Mutating a helical minibinder against a Nonlabens NlpC/P60 protein

The site on this NlpC/P60 domain-containing protein from Nonlabens posed a problem of mixed chemistry. Nonpolar side chains lay among charged residues and loop backbone, so a binder had to cover greasy surface without leaving polar groups short of partners.

Target sequence: MSFLLVFTAALVSCGSQKPQVITTKAEAQELSSQDRTTQNTNVVPTRSRRKETTSDEIESEINEEEIAESTESLTTIDAAIQYAMEYQGTRYRYGGSTNKGMDCSGLINVSFDKAGEQVPRTSMSLFQATQPIDIKEIQKGDLMFFATGRDRKKINHVALVTEVTPAEIRFIHATVSQGVTISSLNEPYWLGKYLSSGRLF

Starting binder sequence: QEEDEEFKKLKKEFLKTLEELEKEKKKLSEEEFLKELSDAFKSFFKELKKNGSYEQQKEFNYDFIEFIMEIKKQ

In silico complex, binder last:
């Protein structure tokens, strides 16, 4: 059996950002942001704003409206991903949501806001606002939730899925060690911290 | 049909490898165990890519991720 001990990559980007100190700045900030975002709890995908200007046909309009809604959702997701990509390299900062510093849920929040969708500000409120998604159904634009702290069941990190291929699931997120960067679920570290996925709309 | 049988054989061998690694789980730290599982996946996936269809590659990857998720629940 080749149970050889080789590890190390775990010291990587994210393992070190959760030392033994329980309430790190990031966790405290997530809780604080959760309070703010709770007051804006009803941030659901806002594609509900219907375009009724094309109410000239009855049945044709229904078919076109359904197709347009699907296309609009994909465009919004692509825009949010594109905005998130523009933040690559931005350093991590507790409570940050700008190019001067970014935290994990701040990246998600600002990227969707720029794409025209208001979403919750904290990792936990984002988790509560999404529909659970089985990993086999994951798509770009979905959110992935991780437990990087001492409590392995407590969500404290969130990422935005940018690409799904047969070989890997890639996501963008703000990390303490590397700032805003792209990682893969197929990396042992992230695979070990992964808890669940959710879809905003 | 021969490619489907090769996929089934490869998948069966992979699952057997994962089960054998799982039996040795207690001798390893969680990080070491996940790395061994991931290394096995990469090796078998490299072999799969030679002849496997897009759909077979997806099935193989997602079955592996689900296996990891089930282990983490224990």
């Amino acid at each position: 059996m080749s149970f050889l001990l080789v590890f190390t990559a775990a010291l990587v980007s994210c393992g070190s950002q959760k030392p033994q100190v329980i309430t790190t700045k990031a966790e405290a900030q997530e809780l604080s942001s959760q309070d703010r975002t709770t007051q804006n709890t009803n941030v659901v995908p806002t594609r509900s704003r219907r375009k009724e200007t094309t109410s000239d046909e009855i049945e044709s309009e229904i078919n076109e409206e359904e197709i347009a809604e699907s296309t609009e959702s994909l465009t919004t997701i692509d825009a949010a991903i594109q905005y998130a990509m523009e933040y690559q390299g931005t350093r991590y900062r507790y409570g940050g949501s700008t190019n001067k510093g970014m935290d994990c849920s701040g990246l998600i929040n600002v990227s969707f806001d720029k794409a025209g969708e208001q979403v919750p500000r904290t990792s936990m409120s984002l988790f509560q606002a999404t529909q659970p998604i089985d990993i086999k159904e994951i798509q770009k634009g979905d959110l992935m939730f991780f437990a990087t702290g001492r409590d392995r069941k407590k969500i404290n990190h969130v990422a935005l899925v940018t690409e799904v291929t047969p070989a890997e699931i890639r996501f963008i997120h703000a990390t303490v060690s590397q700032g805003v960067t792209i990682s893969s679920l197929n990396e042992p570290y992230w695979l070990g911290k992964y808890l669940s996925s959710g879809r905003l709309f | 049909q021969e490619e489907d049988e090769e996929f089934k054989k490869l998948k069966k061998e992979f699952l057997k490898t994962l089960e054998e690694l799982e039996k040795e789980k207690k001798k390893l730290s969680e990080e070491e165990f996940l790395k061994e599982l991931s290394d096995a996946f990469k090796s078998f996936f490299k072999e799969l890519k030679k002849n496997g269809s897009y759909e077979q590659q997806k099935e193989f990857n997602y079955d592996f991720i689900e296996f990891i998720m089930e282990i983490k629940k224990q």

The 74-residue binder began with its third helix running across target Ile135, Lys136, Pro166, Leu191 and Tyr194, with support from its second helix. All structures and binding changes here were computed by structure prediction, and none was measured at the bench. Each trial mutated the working design, the best so far, and was compared with it.

Trial 1 made E36H and F45L in helix 2, and the variant ranked worse. Binder Phe45 had rested on target Pro166 and Ala167, while Glu36 had no steady contact. The smaller leucine may have covered that loop less well, but the variant could not be placed reliably.

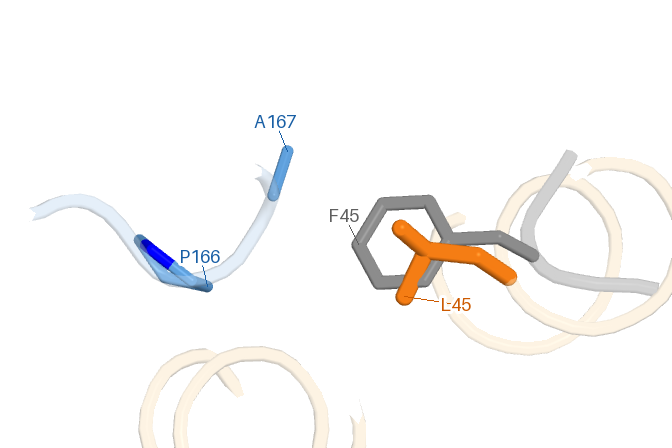
F45L near target Pro166 and Ala167, overlaid on the earlier pose, with the old side chain gray, the new one orange and target residues blue. These views use one predicted model apiece and draw its polar contacts as dashes; some don't hold up in repeat predictions, and the text doesn't count them.

Trial 2 combined L28D, in a loop, with N61V, I68L and K72T in helix 3, for a large predicted loss. Binder Asn61 had hydrogen-bonded to target Asn186 and the Pro166 backbone, Ile68 had touched Leu191, and Lys72 had bonded to the backbone of Leu191 and Tyr194. Leu28 had no regular partner. Valine's side chain cannot hydrogen-bond and threonine has little reach, but with no trustworthy pose the cause stayed open.

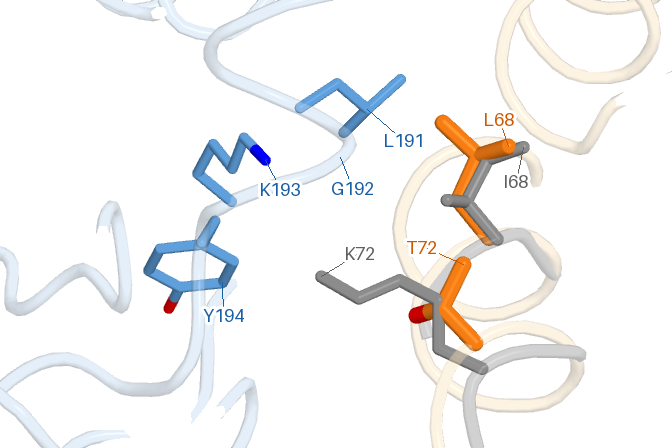
K72T and I68L, overlaid on the earlier pose, near target Leu191, Gly192 and Tyr194.

Trial 3 introduced A40S in helix 2 and N61Y in helix 3, and was superior by the score. Binder Tyr61 spread along target Pro166 through Ile169, kept a hydrogen bond to Asn186 and formed one to the Ile169 backbone. Position 40 stayed out of contact, so the broad ring with its polar tip was the likelier contributor. As the pose shifted, binder Lys35 reached target Pro188, while the Asp63 salt bridge to target Lys136 and the Ile65 contact with target Leu185 lapsed. Both mutations entered the working design.

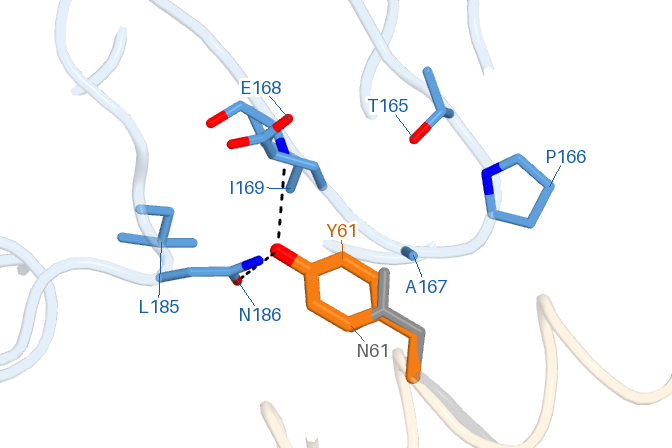
N61Y against target Pro166, Ala167, Glu168, Ile169 and Asn186, with the old binder overlaid on the new pose.

Trial 4, E36D in helix 2 with M69K in helix 3, ranked far worse. Binder Met69 had lain against target Tyr194, a contact that lysine did not keep, and position 36 remained unengaged. The binder moved, losing the Glu66 salt bridge to target Lys136 and the Lys72 bond to target Leu191. A charged side chain plausibly suited that aromatic surface less than methionine did.

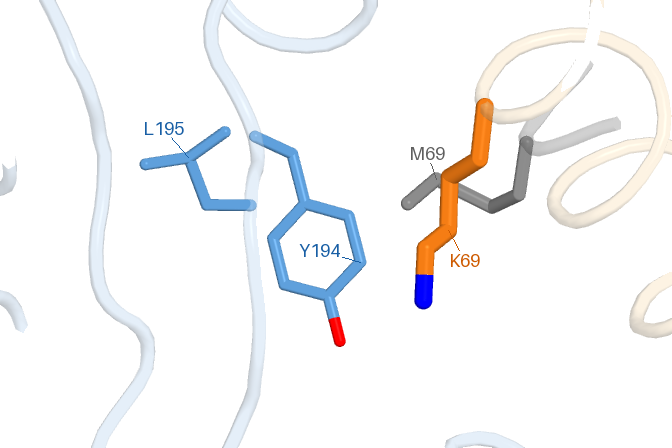
M69K near target Tyr194 and Leu195.

In trial 5, E30Q and K35S in helix 2 joined Y61F and K72Y in helix 3, and the predicted loss was large. Binder Phe61 still covered target Pro166 through Ile169 but lacked the tyrosine's hydrogen bonds. Tyr72 gave up the lysine's bonds to the target backbone at Leu191, Gly192 and Tyr194, and only grazed Arg152. The binder's Glu30 salt bridge with target Arg152 became a neutral hydrogen bond, and Ser35 scarcely reached target Pro188. With so much polar pairing removed and the pose altered, no single mutation could be blamed.

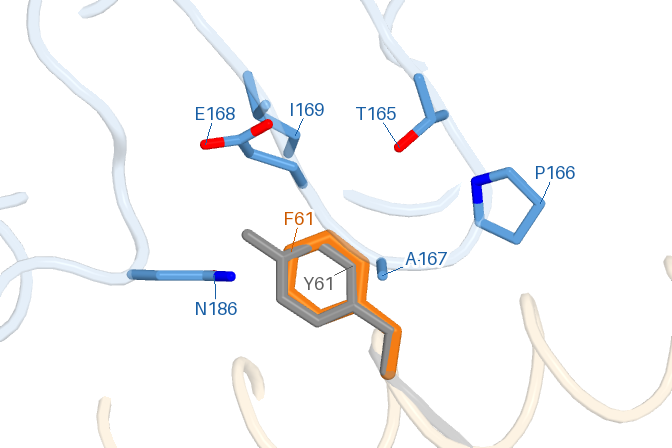
Y61F beside target Pro166, Ile169 and Asn186, with the old binder overlaid on the new pose.

Trial 6 paired D39N in helix 2 with Y61E, I68V and K72I in helix 3, and proved far inferior by the score. In a shifted pose, binder Glu61 touched target Pro166 and bonded to the Glu168 backbone, covering less than tyrosine and bringing like charges together. Ile72 made none of the lysine's hydrogen bonds. Val68 still met target Leu191 and position 39 had no contact, which pointed toward positions 61 and 72.

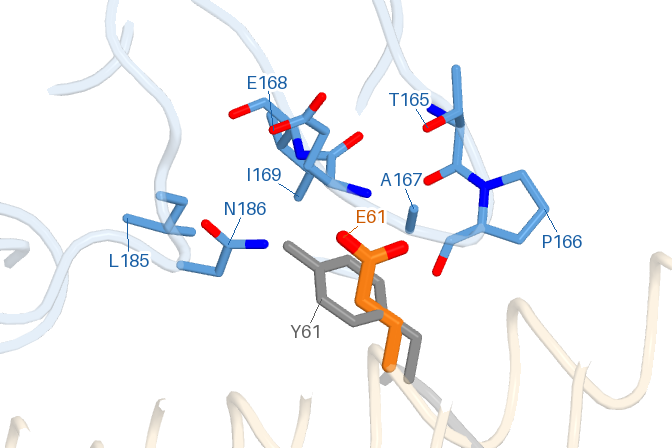
Y61E near target Pro166, Glu168 and Asn186.

Trial 7 made E47K alone, in helix 2, and gave a predicted gain. Neither side chain steadily touched the target. Binder Ile65 regained target Leu185, but the contacts offered no direct explanation for the effect of this charge reversal. Lys47 was carried forward.

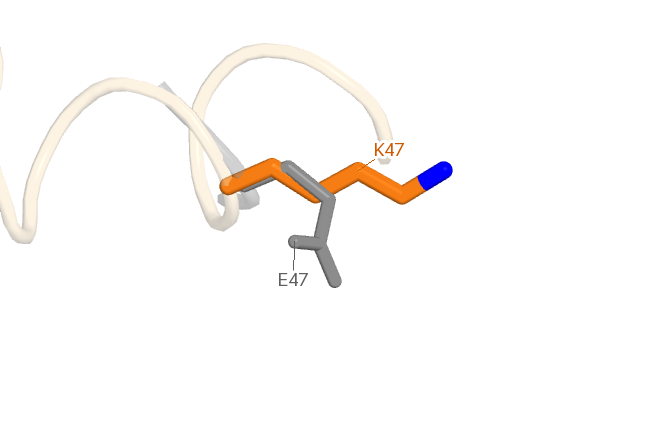
E47K, with no target residue close enough to draw.

Trial 8 brought together L10Y and E24L in helix 1, F41W in helix 2 and Y62F in helix 3, and ranked better. Binder Tyr62 had touched target Ile135 and Lys136, bonding to the latter's backbone. Phe62 lost that bond but also reached Ile138, Val164 and Ile169, a nonpolar cluster that plausibly preferred a ring without a hydroxyl. Binder Trp41 hydrogen-bonded to the backbone of target Ala167, which Phe41 had only touched, while binder Phe64 left target Leu191. The helix 1 positions made no steady contact. All four mutations were kept, their separate contributions unknown.

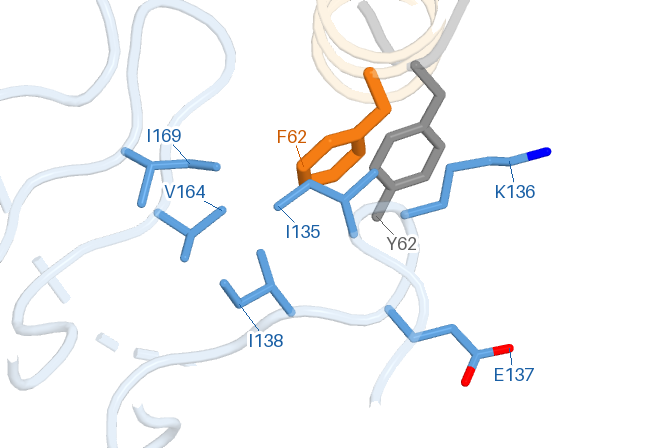
Y62F among target Ile135, Lys136, Ile138, Val164 and Ile169.

Trial 9, F44S in helix 2, was inferior by the score. Neither residue had a lasting target contact, so the interface did not explain it. Replacing a large ring with a small polar group may have loosened the binder's own helical packing.

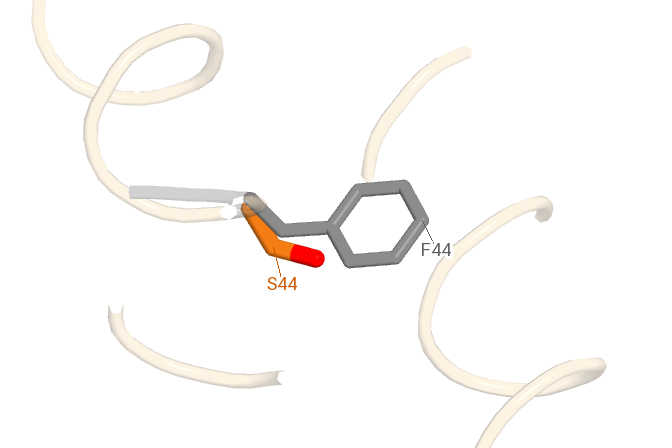
F44S, with the old binder overlaid on the new pose and no target residue near enough to show.

Trial 10 made K9L in helix 1 and S38I in helix 2, for a predicted gain. Binder Ser38 had bonded to the backbone of target Asn186, whereas Ile38 nestled against Pro188 and Leu191. Position 9 stayed out of contact, so this added nonpolar cover was the more likely cause. Binder Trp41 traded its hydrogen bond for simple contact with target Ala167, and Phe45 and Gln57 drew away from target Pro166. The pair joined the working design.

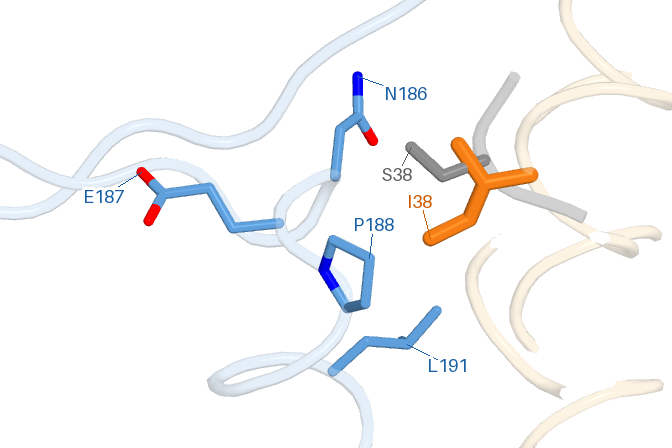
S38I beside target Asn186, Pro188 and Leu191.

With F45L in helix 2 and F62D in helix 3, trial 11 ranked far worse. Binder Leu45 still touched target Ala167, but Asp62 kept only Lys136, abandoning Ile135, Ile138, Val164 and Ile169. A short carboxylate was probably a poor match for that oily cluster. The pose moved, and binder Asp63 lost its salt bridge with target Lys136, which had re-formed in the working design.

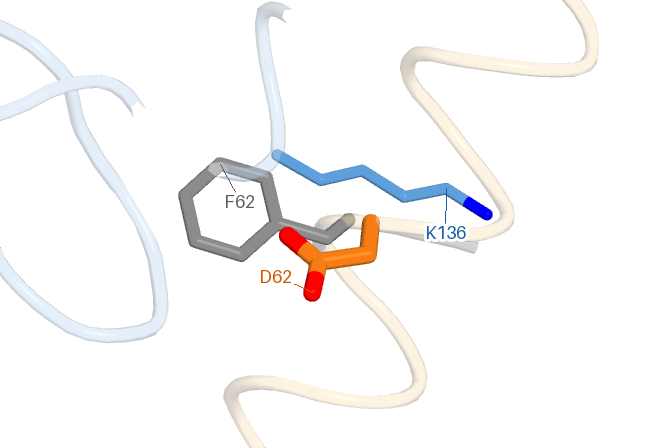
F62D near target Lys136, with the old binder overlaid on the new pose.

Trial 12 tried L34V in helix 2 and Q57H in helix 3, and the result was a large predicted loss. Binder Leu34 had leaned on target Pro188, which the shorter valine no longer reached. Gln57 had merely brushed target Pro166, and histidine made no steady contact. The binder shifted and its Phe62 left target Ile138, suggesting that these peripheral positions helped set the seating.

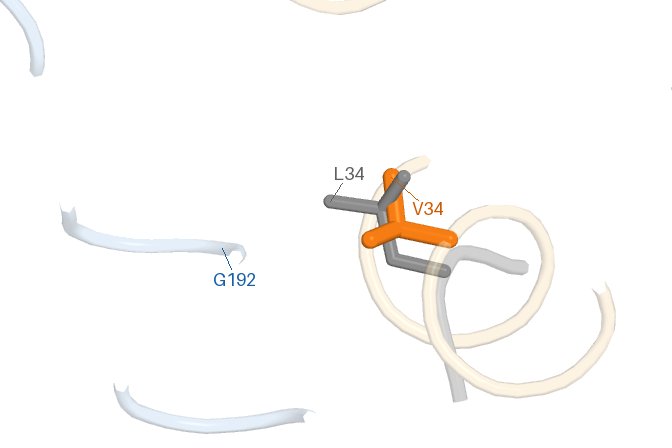
L34V near target Gly192, with the old binder overlaid on the new pose.

Trial 13 changed helix 3 with E66A and M69Q, and was far inferior by the score. Binder Glu66 had lain against target Lys136 and formed a salt bridge with it, while alanine hardly touched it. Gln69 retained the methionine's contact with target Tyr194. The missing charge pair was the clearest suspect, though the more polar residue at 69 and a shifted pose may also have mattered.

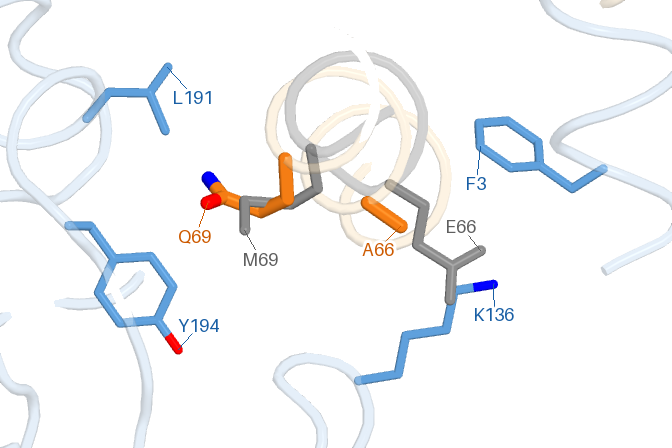
E66A and M69Q near target Lys136, Leu191 and Tyr194, with the old binder overlaid on the new pose.

Trial 14, K72I alone in helix 3, ranked far worse. Binder Ile72 still touched target Gly192 but lost the hydrogen bonds to the backbone of Leu191, Gly192 and Tyr194, and binder Ile65 left target Ile135. Carbonyls at the end of a helix are natural partners for a lysine ammonium group, and this single mutation suggested that nonpolar contact could not replace that pairing.

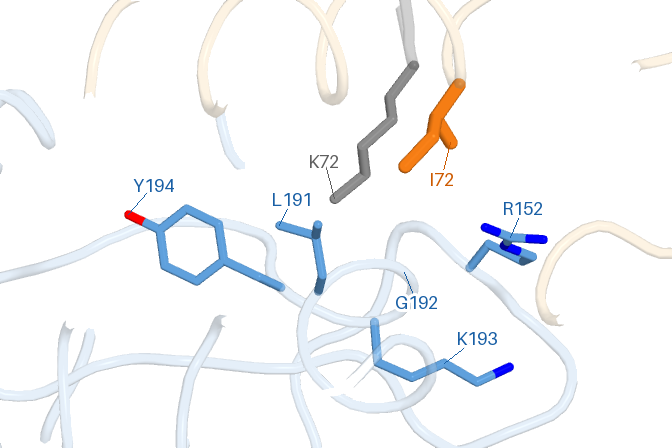
K72I beside target Leu191, Gly192 and Tyr194.

Trial 15 placed I68T and K72S in helix 3, producing a predicted loss. Binder Thr68 stayed against target Leu191, but Ser72 had no steady contact and the pose changed. Serine can donate a hydrogen bond, yet was presumably too short to reach the backbone that lysine had held.

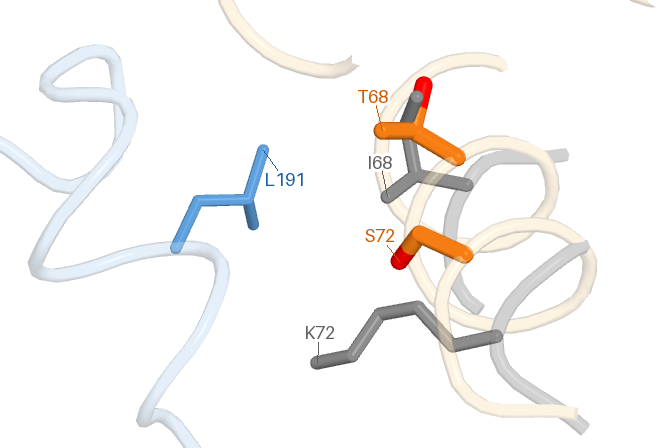
K72S and I68T near target Leu191, with the old binder overlaid on the new pose.

In trial 16, Y61E and I68V in helix 3 left the design far inferior by the score. Binder Glu61 made no stable contact where tyrosine had spanned target Pro166 through Ile169 and bonded to Asn186. Val68 kept target Leu191. Neighboring binder residues Phe62, Asp63 and Ile65 also lost contacts, as though the tyrosine had been bracing this part of the helix.

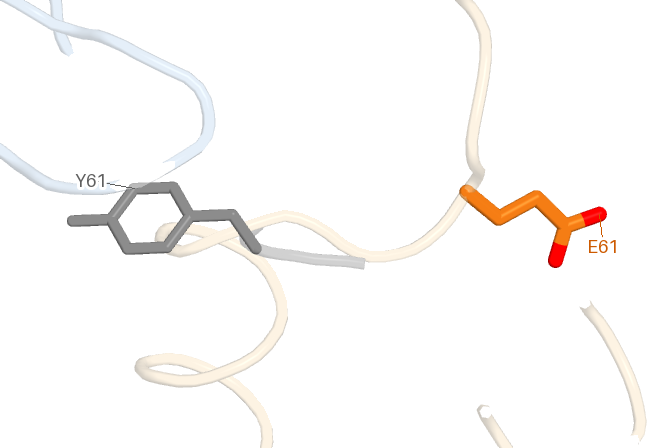
Y61E, with the old binder overlaid on the new pose and no target residue close enough to draw.

Trial 17 made Y61Q alone in helix 3, and the predicted loss was large. Binder Gln61 touched target Pro166 and bonded to the backbone of Thr165 and Pro166, but gave up the tyrosine's other contacts. In the shifted pose, binder Phe62 lost target Ile138 and Ile169. Since glutamine is neutral, charge alone was unlikely to explain the glutamate results, and the missing ring offered a common cause.

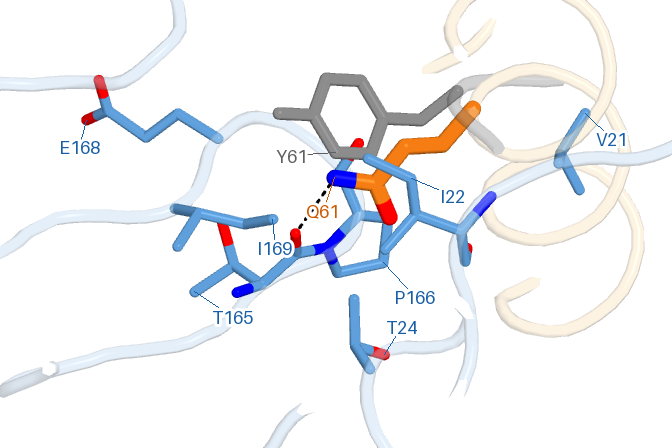
Y61Q near target Thr165, Pro166, Glu168 and Ile169, with the old binder overlaid on the new pose.

Trial 18, K58N with K72E in helix 3, ranked far worse. Binder Asn58 preserved the contact with target Pro166. Glu72 formed a salt bridge with target Arg152 but surrendered the lysine's backbone bonds, since a carboxylate cannot donate to carbonyls. The pose shifted, parting binder Lys35 from target Pro188 and binder Asp63 from target Lys136. The new charge pair apparently did not compensate.

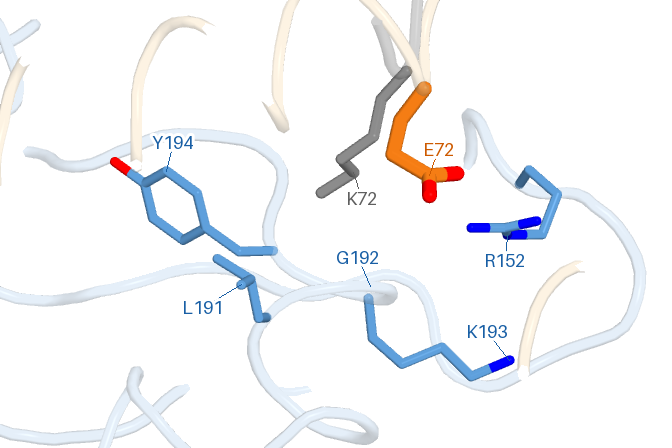
K72E near target Arg152, Leu191, Gly192 and Tyr194.

The best design overall came from trial 10 and carried K9L, L10Y, E24L, S38I, A40S, F41W, E47K, N61Y and Y62F. It ranked far better than the start, with a confidently predicted interface.

Final binder sequence: QEEDEEFKLYKKEFLKTLEELEKLKKKLSEEEFLKELIDSWKSFFKKLKKNGSYEQQKEFYFDFIEFIMEIKKQ

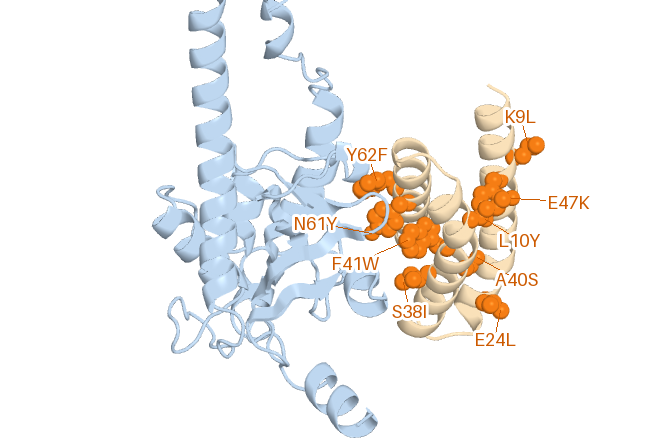
The final complex, with the target pale blue, the binder pale orange and side chains that differ from the start shown as orange spheres.

For this target, the predictions favored two neighboring rings on binder helix 3: tyrosine at 61, covering target Pro166 through Ile169 and bonding to Asn186, and phenylalanine at 62, in the cluster of target Ile135, Ile138, Val164 and Ile169. They also favored lysine at 72, long enough to donate hydrogen bonds to the target backbone at Leu191, Gly192 and Tyr194. Single mutations supported the choices at 61 and 72, while the other interface preferences were inferred from combinations. These were nonpolar side chains at binder 34 and 38 over target Pro188 and Leu191, methionine at 69 on target Tyr194, and glutamates at 66 and 30 facing target Lys136 and Arg152.

The predictions disfavored replacing either ring with a smaller polar or acidic residue, removing the lysine at 72, or stripping the acid from 66. Binder Phe44 and Lys47 were also worth keeping by the score, although neither steadily touched the target.